# Reading a charged and greasy surface: a nanobody against rheacalcin-2-like

What should a binder offer a lone arginine on a face crowded with acids? That is the puzzle set by rheacalcin-2-like from *Haliaeetus*, the target here. The binder is a nanobody, which reaches its target mainly through three loops, CDR1 to CDR3. Every structure and every outcome below is computed; none has been tested at the bench.

Target sequence: MMGLTRTLSLGLLGCLLLVPWLHGQEPAACAWGWVPFEDGCYGFFPRELSWRRAEAFCQRFGMGTHLASVHSVEEHRAIISLLSSSHSSEDSEEEEDWDDGIWIGLHRPLGSRHWQWSDSSEVNYGSWHRQPGPRRRACAALQDAADFMMWYSDTCADRKPFICKSSA

Starting nanobody: EVQLVESGGGLVQPGGSLRLSCTASGMIDDILGMGWYRQAPGNQRELAATINIFRRTKYADSVKGRFTISRDKNTVYLQMNSLKPEDTAVYYCHLELVIGGSARANYWGQGTQVTVSS

Modelled complex:
Amino acid sequence: MMGLTRTLSLGLLGCLLLVPWLHGQEPAACAWGWVPFEDGCYGFFPRELSWRRAEAFCQRFGMGTHLASVHSVEEHRAIISLLSSSHSSEDSEEEEDWDDGIWIGLHRPLGSRHWQWSDSSEVNYGSWHRQPGPRRRACAALQDAADFMMWYSDTCADRKPFICKSSA
Amino acid sequence: EVQLVESGGGLVQPGGSLRLSCTASGMIDDILGMGWYRQAPGNQRELAATINIFRRTKYADSVKGRFTISRDKNTVYLQMNSLKPEDTAVYYCHLELVIGGSARANYWGQGTQVTVSS
């Protein structure tokens, strides 16, 4: 009786079918020129826009696309890696400008006391160089002087390069 | 279409000065950085100076203190002072763009000759 052989054949086919299904699931591909990290896709735009215009620019890629939120040091480092140039084995530290930065999606809208991500995600991470006072509408940027590892607040009307993030 | 227009090269005596300029057209909102590389006869092209949109600069050791790079929008300048015969080379403007969010594209000028001799 070939019952053992049939059971073995059926079991092997079942395992093979399951293994391809598990390995056949690819992470969502990002659009051309965007970089994946975890469940997000990121783009860097060196053009200088006000925070509001940068957010509107990001949204033109779809309603799920905003100025980048940041939720961990690992995500923060992934964003910074987008900024390297072909000459960037070392940045010069001879020039320092506390006003130079890159917009991210954190802002404090008029009438709010709380910082909010433009994508409405939870504010659960921060890397402030200098915590701003509570008086004005403010927007957050990655600070060039800190190799973009620290955030600072600035006037939302200032024009900066920026980073967009879309959900995968 | 991206184009680079270089000017300012020429013949100069040792100890003299020249100012190179390079103006980019096309995709100027997408510039990440600009700079100058140089190539003497029989040598590989090497860095002279670069500047990025964050005004971070990098210089070859051989030109530090003598050359100054600066940028005004889509135009990059190289002020070359105390020129030496060793600075004789073709100087190429370099442009780095961000395309598609994170990809990089590199463009080169046609080059401008700098000759330092008596």
């Amino acid at each position: 009786m070939m019952g053992l052989t049939r059971t073995l054949s059926l079991g092997l086919l079942g395992c093979l079918l399951l293994v391809p299904w598990l390995h056949g699931q690819e992470p969502a591909a990002c659009a051309w020129g965007w970089v994946p990290f975890e469940d997000g896709c990121y783009g860097f735009f060196p053009r200088e826009l006000s925070w509001r215009r940068a957010e509107a620019f990001c949204q033109r890629f779809g309603m799920g696309t905003h100025l980048a939120s940041v939720h961990s040091v690992e995500e923060h480092r992934a964003i910074i890696s987008l900024l390297s140039s072909s000459h960037s084995s070392e940045d010069s530290e001879e020039e320092e400008d506390w006003d130079d930065g890159i917009w991210i999606g954190l802002h404090r809208p008029l009438g709010s006391r709380h910082w909010q991500w433009s994508d409405s995600s939870e504010v659960n991470y921060g890397s402030w160089h200098r915590q701003p006072g509570p008086r004005r509408r403010a927007c957050a940027a990655l600070q060039d002087a800190a190799d973009f590892m620290m955030w600072y607040s600035d006037t939302c009307a200032d024009r900066k390069p920026f980073i967009c993030k879309s959900s995968a | 279409e991206v184009q680079l227009v270089e000017s300012g090269g020429g013949l100069v005596q040792p100890g003299g000065s020249l100012r190179l300029s390079c103006t980019a057209s096309g995709m100027i909102d997408d510039i990440l950085g600009m700079g100058w590389y140089r190539q003497a006869p029989g040598n590989q092209r090497e860095l002279a100076a670069t500047i990025n949109i964050f005004r971070r600069t990098k210089y070859a050791d051989s030109v530090k203190g003598r050359f100054t790079i600066s940028r005004d929008k889509n135009t990059v300048y190289l002020q070359m002072n105390s020129l030496k015969p060793e600075d004789t080379a073709v100087y190429y403007c370099h442009l780095e763009l961000v395309i598609g969010g994170s990809a990089r594209a590199n463009y080169w000028g046609q080059g401008t000759q700098v000759t330092v001799s008596s």

Residues are numbered straight along each chain. The arginine is the target's R47. Near it lie aromatic and greasy residues, W32, F44 and P46, and beyond them the acids D91, E96, D100 and D144. In the starting model, the nanobody's D30 (CDR1) forms a salt bridge with R47, F54 (CDR2) reaches I102, D144 and F148, and CDR3 runs along W32, G33 and F44. Which of these features can change?

## F54Y + R55N

What if two neighbours at the tip of CDR2 change together, F54 to tyrosine and R55 to asparagine? Predicted affinity is much lower, and the starting design remains the current lead. F54 had packed against the target's I102, D144 and F148, while R55 made salt bridges with D97 and D100. The mutant gets no trustworthy placement, so its new contacts are unknown. Asparagine carries no charge to pair with those acids, a likely cost, but the pair cannot be separated.

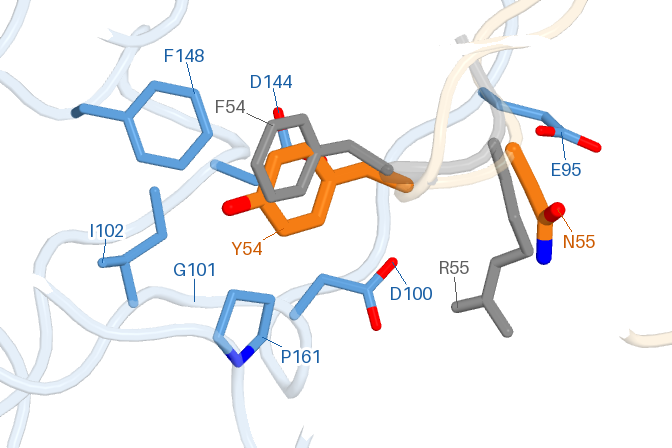
F54Y and R55N laid onto the earlier pose, with old side chains gray, new ones orange and target residues, including D100, D144 and F148, blue. Each close-up shows one of several predicted models, with close polar atoms joined by dashes; the text follows the consensus of the predictions, so the two can differ.

## F54R

Would a positive charge at position 54 do better, with acids so close? Alone, this substitution is predicted to be very harmful, and the lead is unchanged. F54's packing on I102, D144 and F148 is the contact at stake, and the model finds no dependable pose for R54. Perhaps charge does not make up for the lost aromatic surface here.

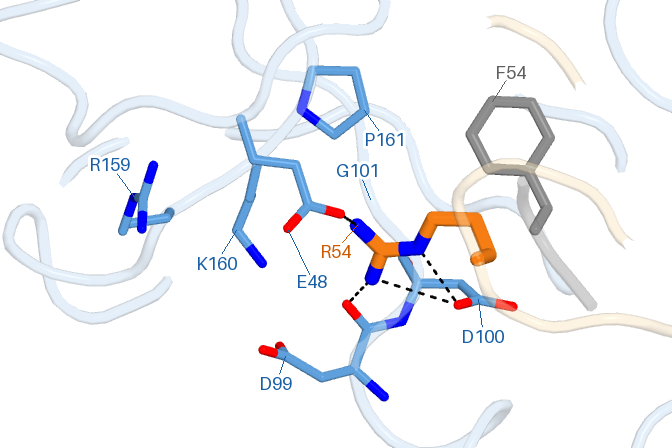
F54R, with the target's E48, D100, R159 and P161 among the residues drawn.

## E96Y + S102G

Now to CDR3: can E96 become tyrosine while S102 becomes glycine? Predicted affinity is much lower, so neither is kept. The side chain of E96 had hydrogen-bonded to the backbone of the target's S86. S102 had held G33 twice, backbone to backbone and through its side chain. Glycine has no side chain to make that second bond, which may contribute, but the mutant's own contacts cannot be read with confidence and the two effects stay entangled.

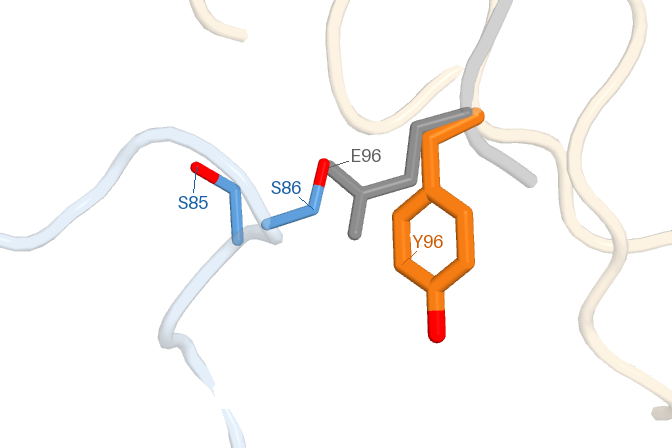
E96Y laid onto the earlier pose, beside the target's S85 and S86.

## A103I

What does a larger greasy side chain do at position 103, late in CDR3? Predicted affinity is higher, and the A103I mutant becomes the current lead. A103 had only grazed the target's G33; I103 packs on both W32 and G33. The extra greasy surface against W32 is a plausible reason. Elsewhere D30 gains contacts with P46 and the backbone of R47, while R56 gives up its salt bridge with D147.

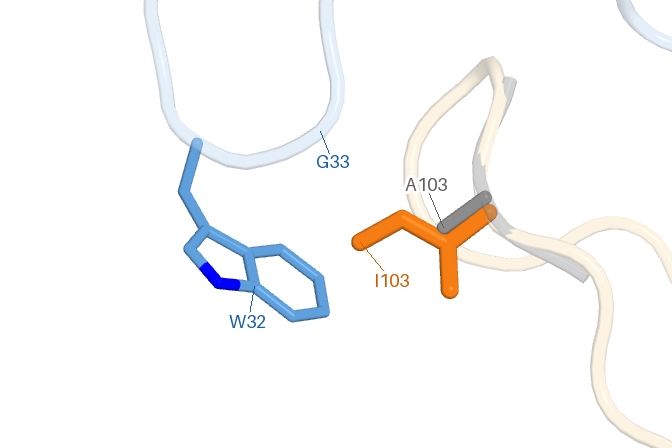
A103I against the target's W32 and G33.

## K58E + G101L

Can CDR2 take an acid at position 58 while CDR3 takes a leucine at 101? Together they are predicted to be very harmful, and the lead stands. K58 had packed against the target's D91, and G101 had paired backbone to backbone with F44. Glutamate would put a negative charge near an acid, a probable source of repulsion. No reliable pose shows what either new residue does, so the blame cannot be divided.

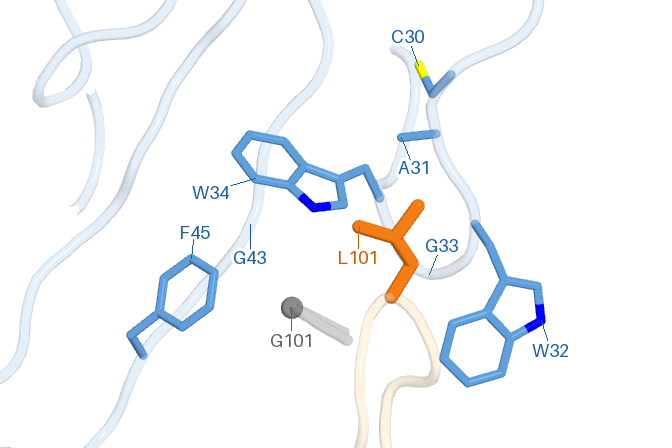
G101L laid onto the earlier pose, near the target's W32, G33, W34 and F45.

## H94V + G101D

What if G101 becomes aspartate instead, with H94, at the start of CDR3, changed to valine? Predicted affinity again falls far, and both are dropped. H94 had packed on and hydrogen-bonded to the target's H87, and G101 had its backbone bond with F44. Valine's side chain cannot form a hydrogen bond, so that link would be lost. Whether this or D101 matters more is unresolved, as the mutant's placement is uncertain.

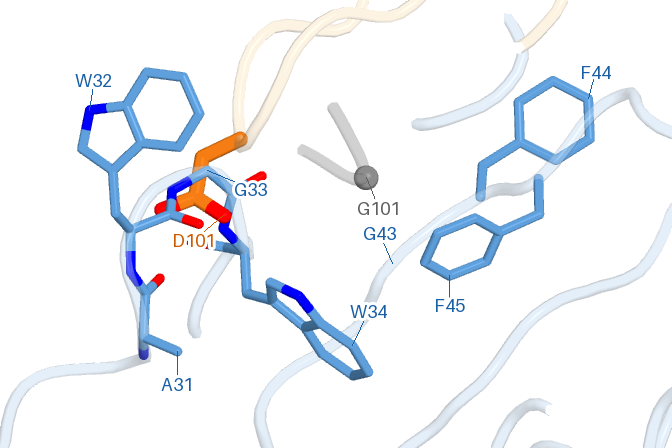
G101D laid onto the earlier pose, near the target's W32, G33, F44 and F45.

## G100D + R104M

Does the neighbouring glycine tolerate aspartate, if R104 also becomes methionine? Predicted affinity is much lower, and the lead does not move. G100 had lain lightly against the target's W32, G33 and W34. The side chain of R104 had hydrogen-bonded to the backbone of L82 and S84, something methionine, uncharged and far less polar, is poorly suited to replace. With no firm pose and two changes at once, that remains a partial explanation.

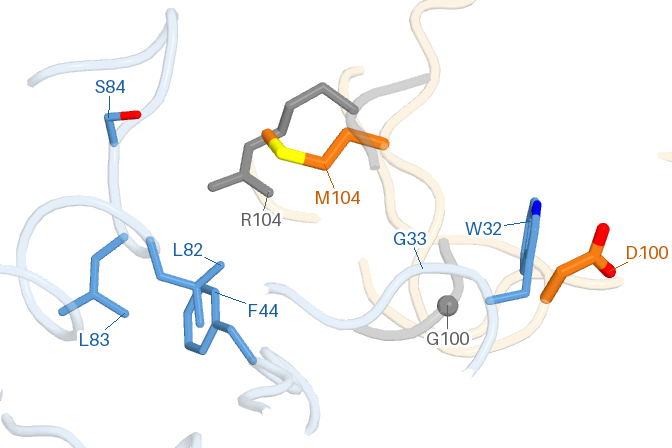
G100D and R104M laid onto the earlier pose, near the target's W32, G33, L82 and S84.

## S102V + I103A

What happens when S102 becomes valine and position 103 returns to alanine? This pair is predicted to be very harmful and is not carried forward. I103 had packed on the target's W32 and G33, and S102 had bonded to G33 through both backbone and side chain. Valine cannot supply the side-chain bond, and alanine offers less greasy surface. The drop looks larger than the gain A103I once brought, which hints that V102 also costs something, though no mutant tests it alone.

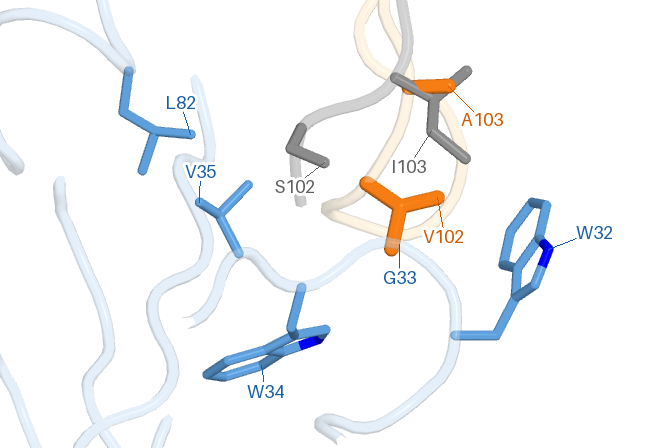
S102V and I103A laid onto the earlier pose, near the target's W32, G33 and V35.

## F54Y + R104S

Does tyrosine fare any better at 54 when its partner is R104S? Predicted affinity is still much lower, and the lead holds. In this lead F54 packs on the target's D100, G101, D144, F148 and P161, while R104 bonds to the backbone of L82 and S84. Serine is much shorter than arginine and may not reach. Tyrosine has now failed to help in two pairs, but never on its own, and once more no pose is secure.

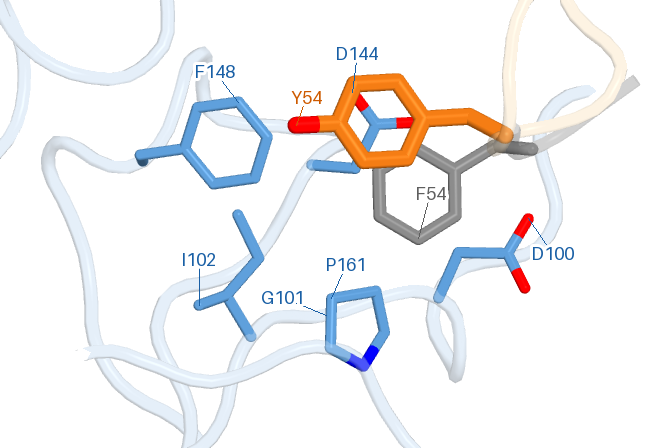
F54Y laid onto the earlier pose, near the target's D100, D144, F148 and P161.

## R56K + G101T

Is any positive charge enough at position 56 of CDR2, with threonine placed at 101? The prediction is a large loss, and neither substitution stays. R56 had made salt bridges with the target's E96 and D144, and G101 its backbone bond with F44. Lysine keeps the charge, so lost charge cannot be the reason. Threonine's added bulk at a close backbone contact is one suspect, but the model offers no settled arrangement to check.

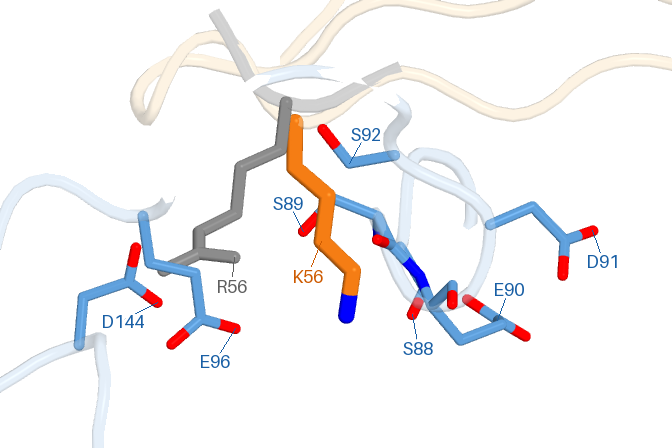
R56K laid onto the earlier pose, near the target's D91, E96 and D144.

## I31Y + K58S

Can CDR1 carry a tyrosine at 31 while K58 becomes serine? Predicted affinity is far lower, and the lead survives. I31 had merely brushed the target's P46, whereas K58 had packed on D91. Serine removes a positive charge beside that acid, a reasonable cause for part of the fall. Y31 may share in it; the mutant's pose is too uncertain to say.

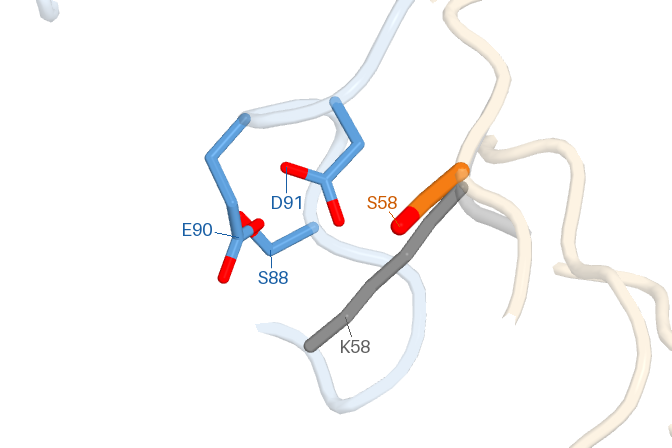
K58S laid onto the earlier pose, near the target's S88, E90 and D91.

## N52I + I53L

What if two adjacent CDR2 residues change, N52 to isoleucine and I53 to leucine? Predicted affinity is higher, and this mutant becomes the current lead. I52 still packs on the target's H87, as N52 did. Position 53 shifts from P46 and P161 to F44, so one greasy side chain replaces another on a greasy patch. G100 also gains a backbone bond with W34, while R56 loses its salt bridge with E96. The credit belongs to the pair.

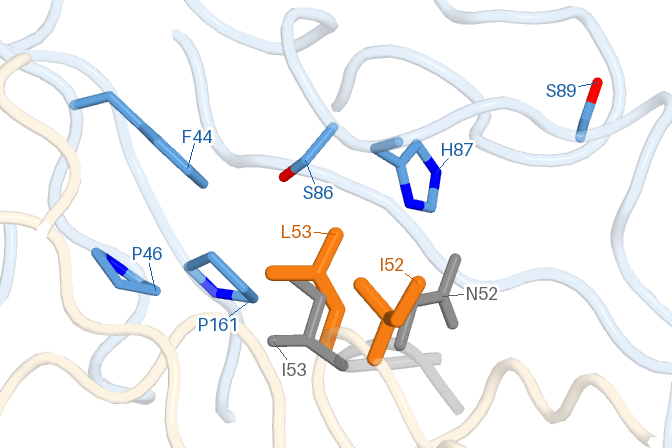
N52I and I53L, near the target's F44, P46, H87 and P161.

## I52K + I99L

Should position 52 stay greasy, or can it be lysine, with I99 in CDR3 becoming leucine? Predicted affinity is higher again, and the double mutant takes over as the current lead. K52 gives up the packing on the target's H87 and only skims S88, while L99 stays on W32 as I99 did. R104 now packs on S85, but E96 loses its bond to S86. These contacts do not clearly explain the gain, nor which substitution brings it.

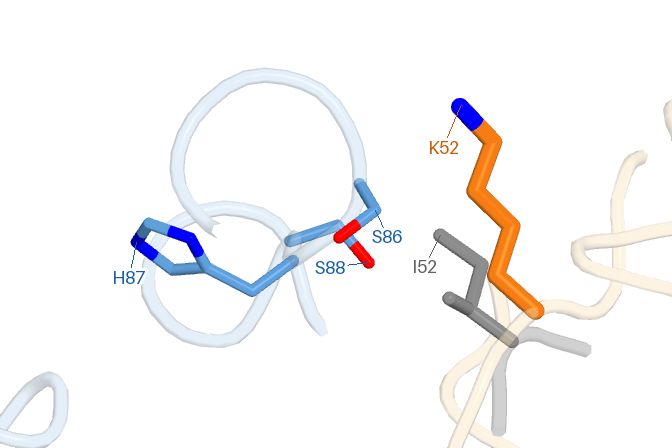
I52K, near the target's S86, H87 and S88.

## F54R, on the new lead

Does arginine at 54 fare differently now that its surroundings have changed? Predicted affinity is lower, though the loss is less severe than before, and F54 is retained. R54 forms a salt bridge with the target's E48 but leaves the packing on D100, G101, D144, F148 and P161. L53 also loses P46, and R104 loses S85. One new charge pair seems not to repay that lost surface.

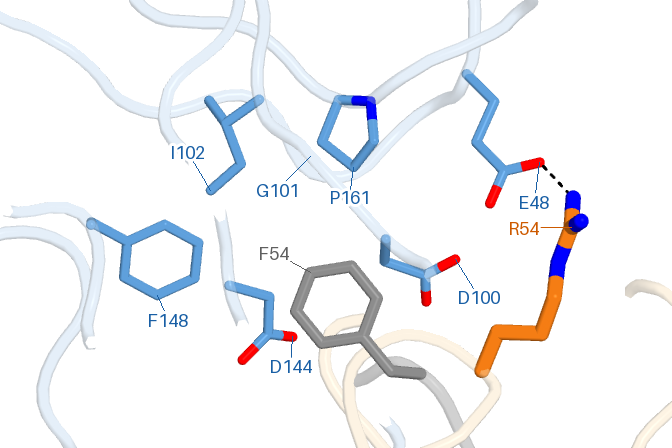
F54R, near the target's E48, D100, D144 and F148.

## N106D

What does a new negative charge do at N106, near the end of CDR3? It is predicted to be harmless: affinity is essentially unchanged, and the lead stays as it is. Neither N106 nor D106 keeps a steady contact with the target, which fits the lack of effect.

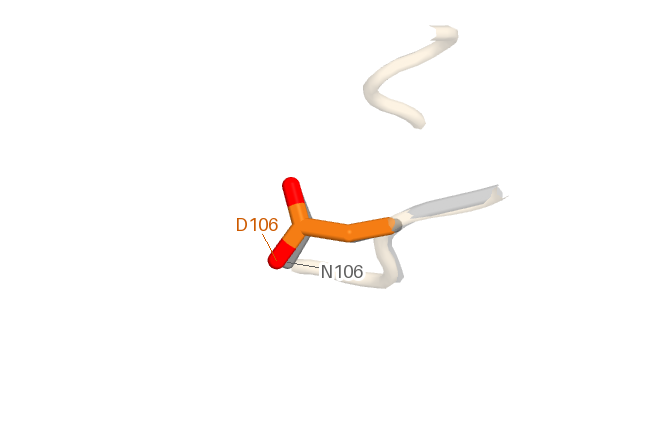
N106D, with no target residue close enough to be drawn.

## K52I + F54R

If position 52 goes back to isoleucine, can arginine at 54 be absorbed? Predicted affinity is about level with the lead, which is kept. The nanobody shifts on the target. R54 only touches E48, D100 and R159, and I52 has no steady contact, but L32 now packs on F44, R55 on D100, and R56 forms a salt bridge with D147. These gains may offset the lost packing of F54, so the cost of R54 appears to depend on its context.

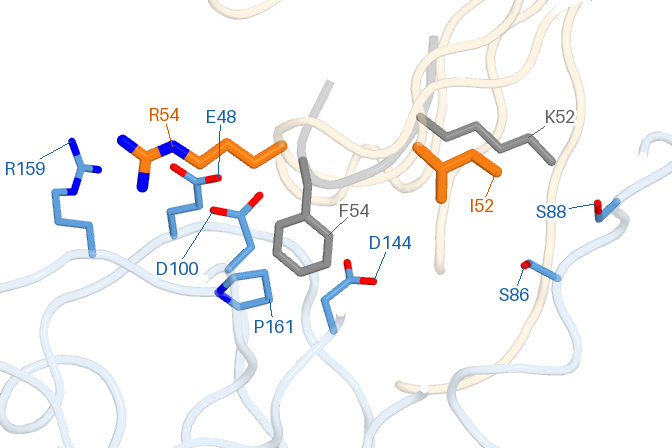
K52I and F54R, near the target's E48, S88, D100 and D144.

## D30N + R104Y

Finally, back to that arginine: what if D30 loses its charge while R104 becomes tyrosine? Predicted affinity is lower, and the lead stands. D30 had a salt bridge with the target's R47; N30 only grazes F45 and P46. D29 picks up a salt bridge with R47, and Y104 bonds with S85 and S86, yet G101 loses its backbone bond with F44. Losing the charge at 30 is a likely cost, but R104Y is not tested apart from it.

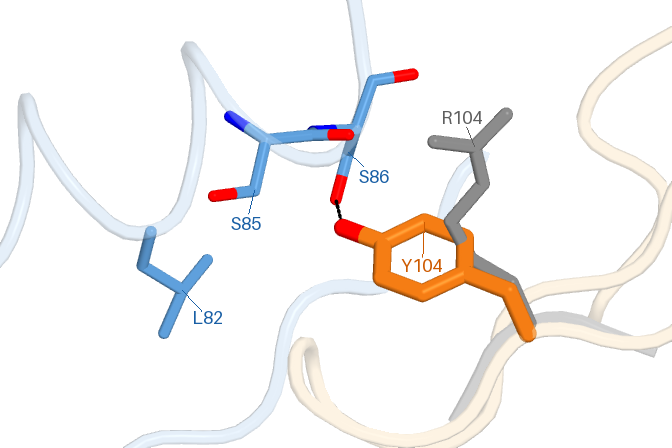
R104Y, near the target's L82, S85 and S86.

## The design that stands at the end

Which design is the overall best? It is the mutant left by I52K + I99L. Against the start it carries N52K, I53L, I99L and A103I, and its predicted affinity is far higher.

Final nanobody: EVQLVESGGGLVQPGGSLRLSCTASGMIDDILGMGWYRQAPGNQRELAATIKLFRRTKYADSVKGRFTISRDKNTVYLQMNSLKPEDTAVYYCHLELVLGGSIRANYWGQGTQVTVSS

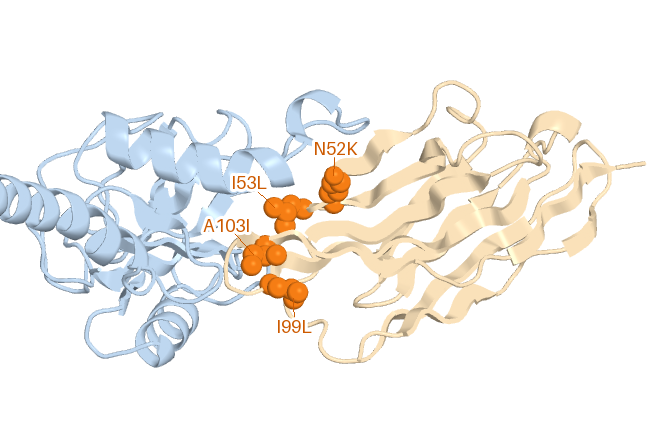
The whole final complex, target pale blue and nanobody pale orange, with the side chains that differ from the start as orange spheres.

## What this target wants from a binder

What, then, do the predictions favor?

Opposite the target's R47, they favor an acid at position 30, though D30N was tried only alongside R104Y. Facing D91, E96 and D144, they favor positive side chains at 58 and 56. K58E and K58S both came in poor pairs, and so did R56K, so arginine's edge over lysine is unproven.

At 54, a flat aromatic is the safest choice. Arginine alone is harmful in two contexts, though harmless with K52I, and tyrosine is seen only in poor pairs. Near W32, F44 and P46, greasy side chains suit 53, 99 and 103. Only isoleucine at 103 has earned its credit alone.

Along G33 and F44, the predictions favor keeping G100, G101 and S102, where every replacement came in a harmful pair. R104 also looks worth keeping, with the same doubt. What should a designer avoid? Acids facing the target's acids, bulk where backbones meet, and trading broad packing for a single charge pair.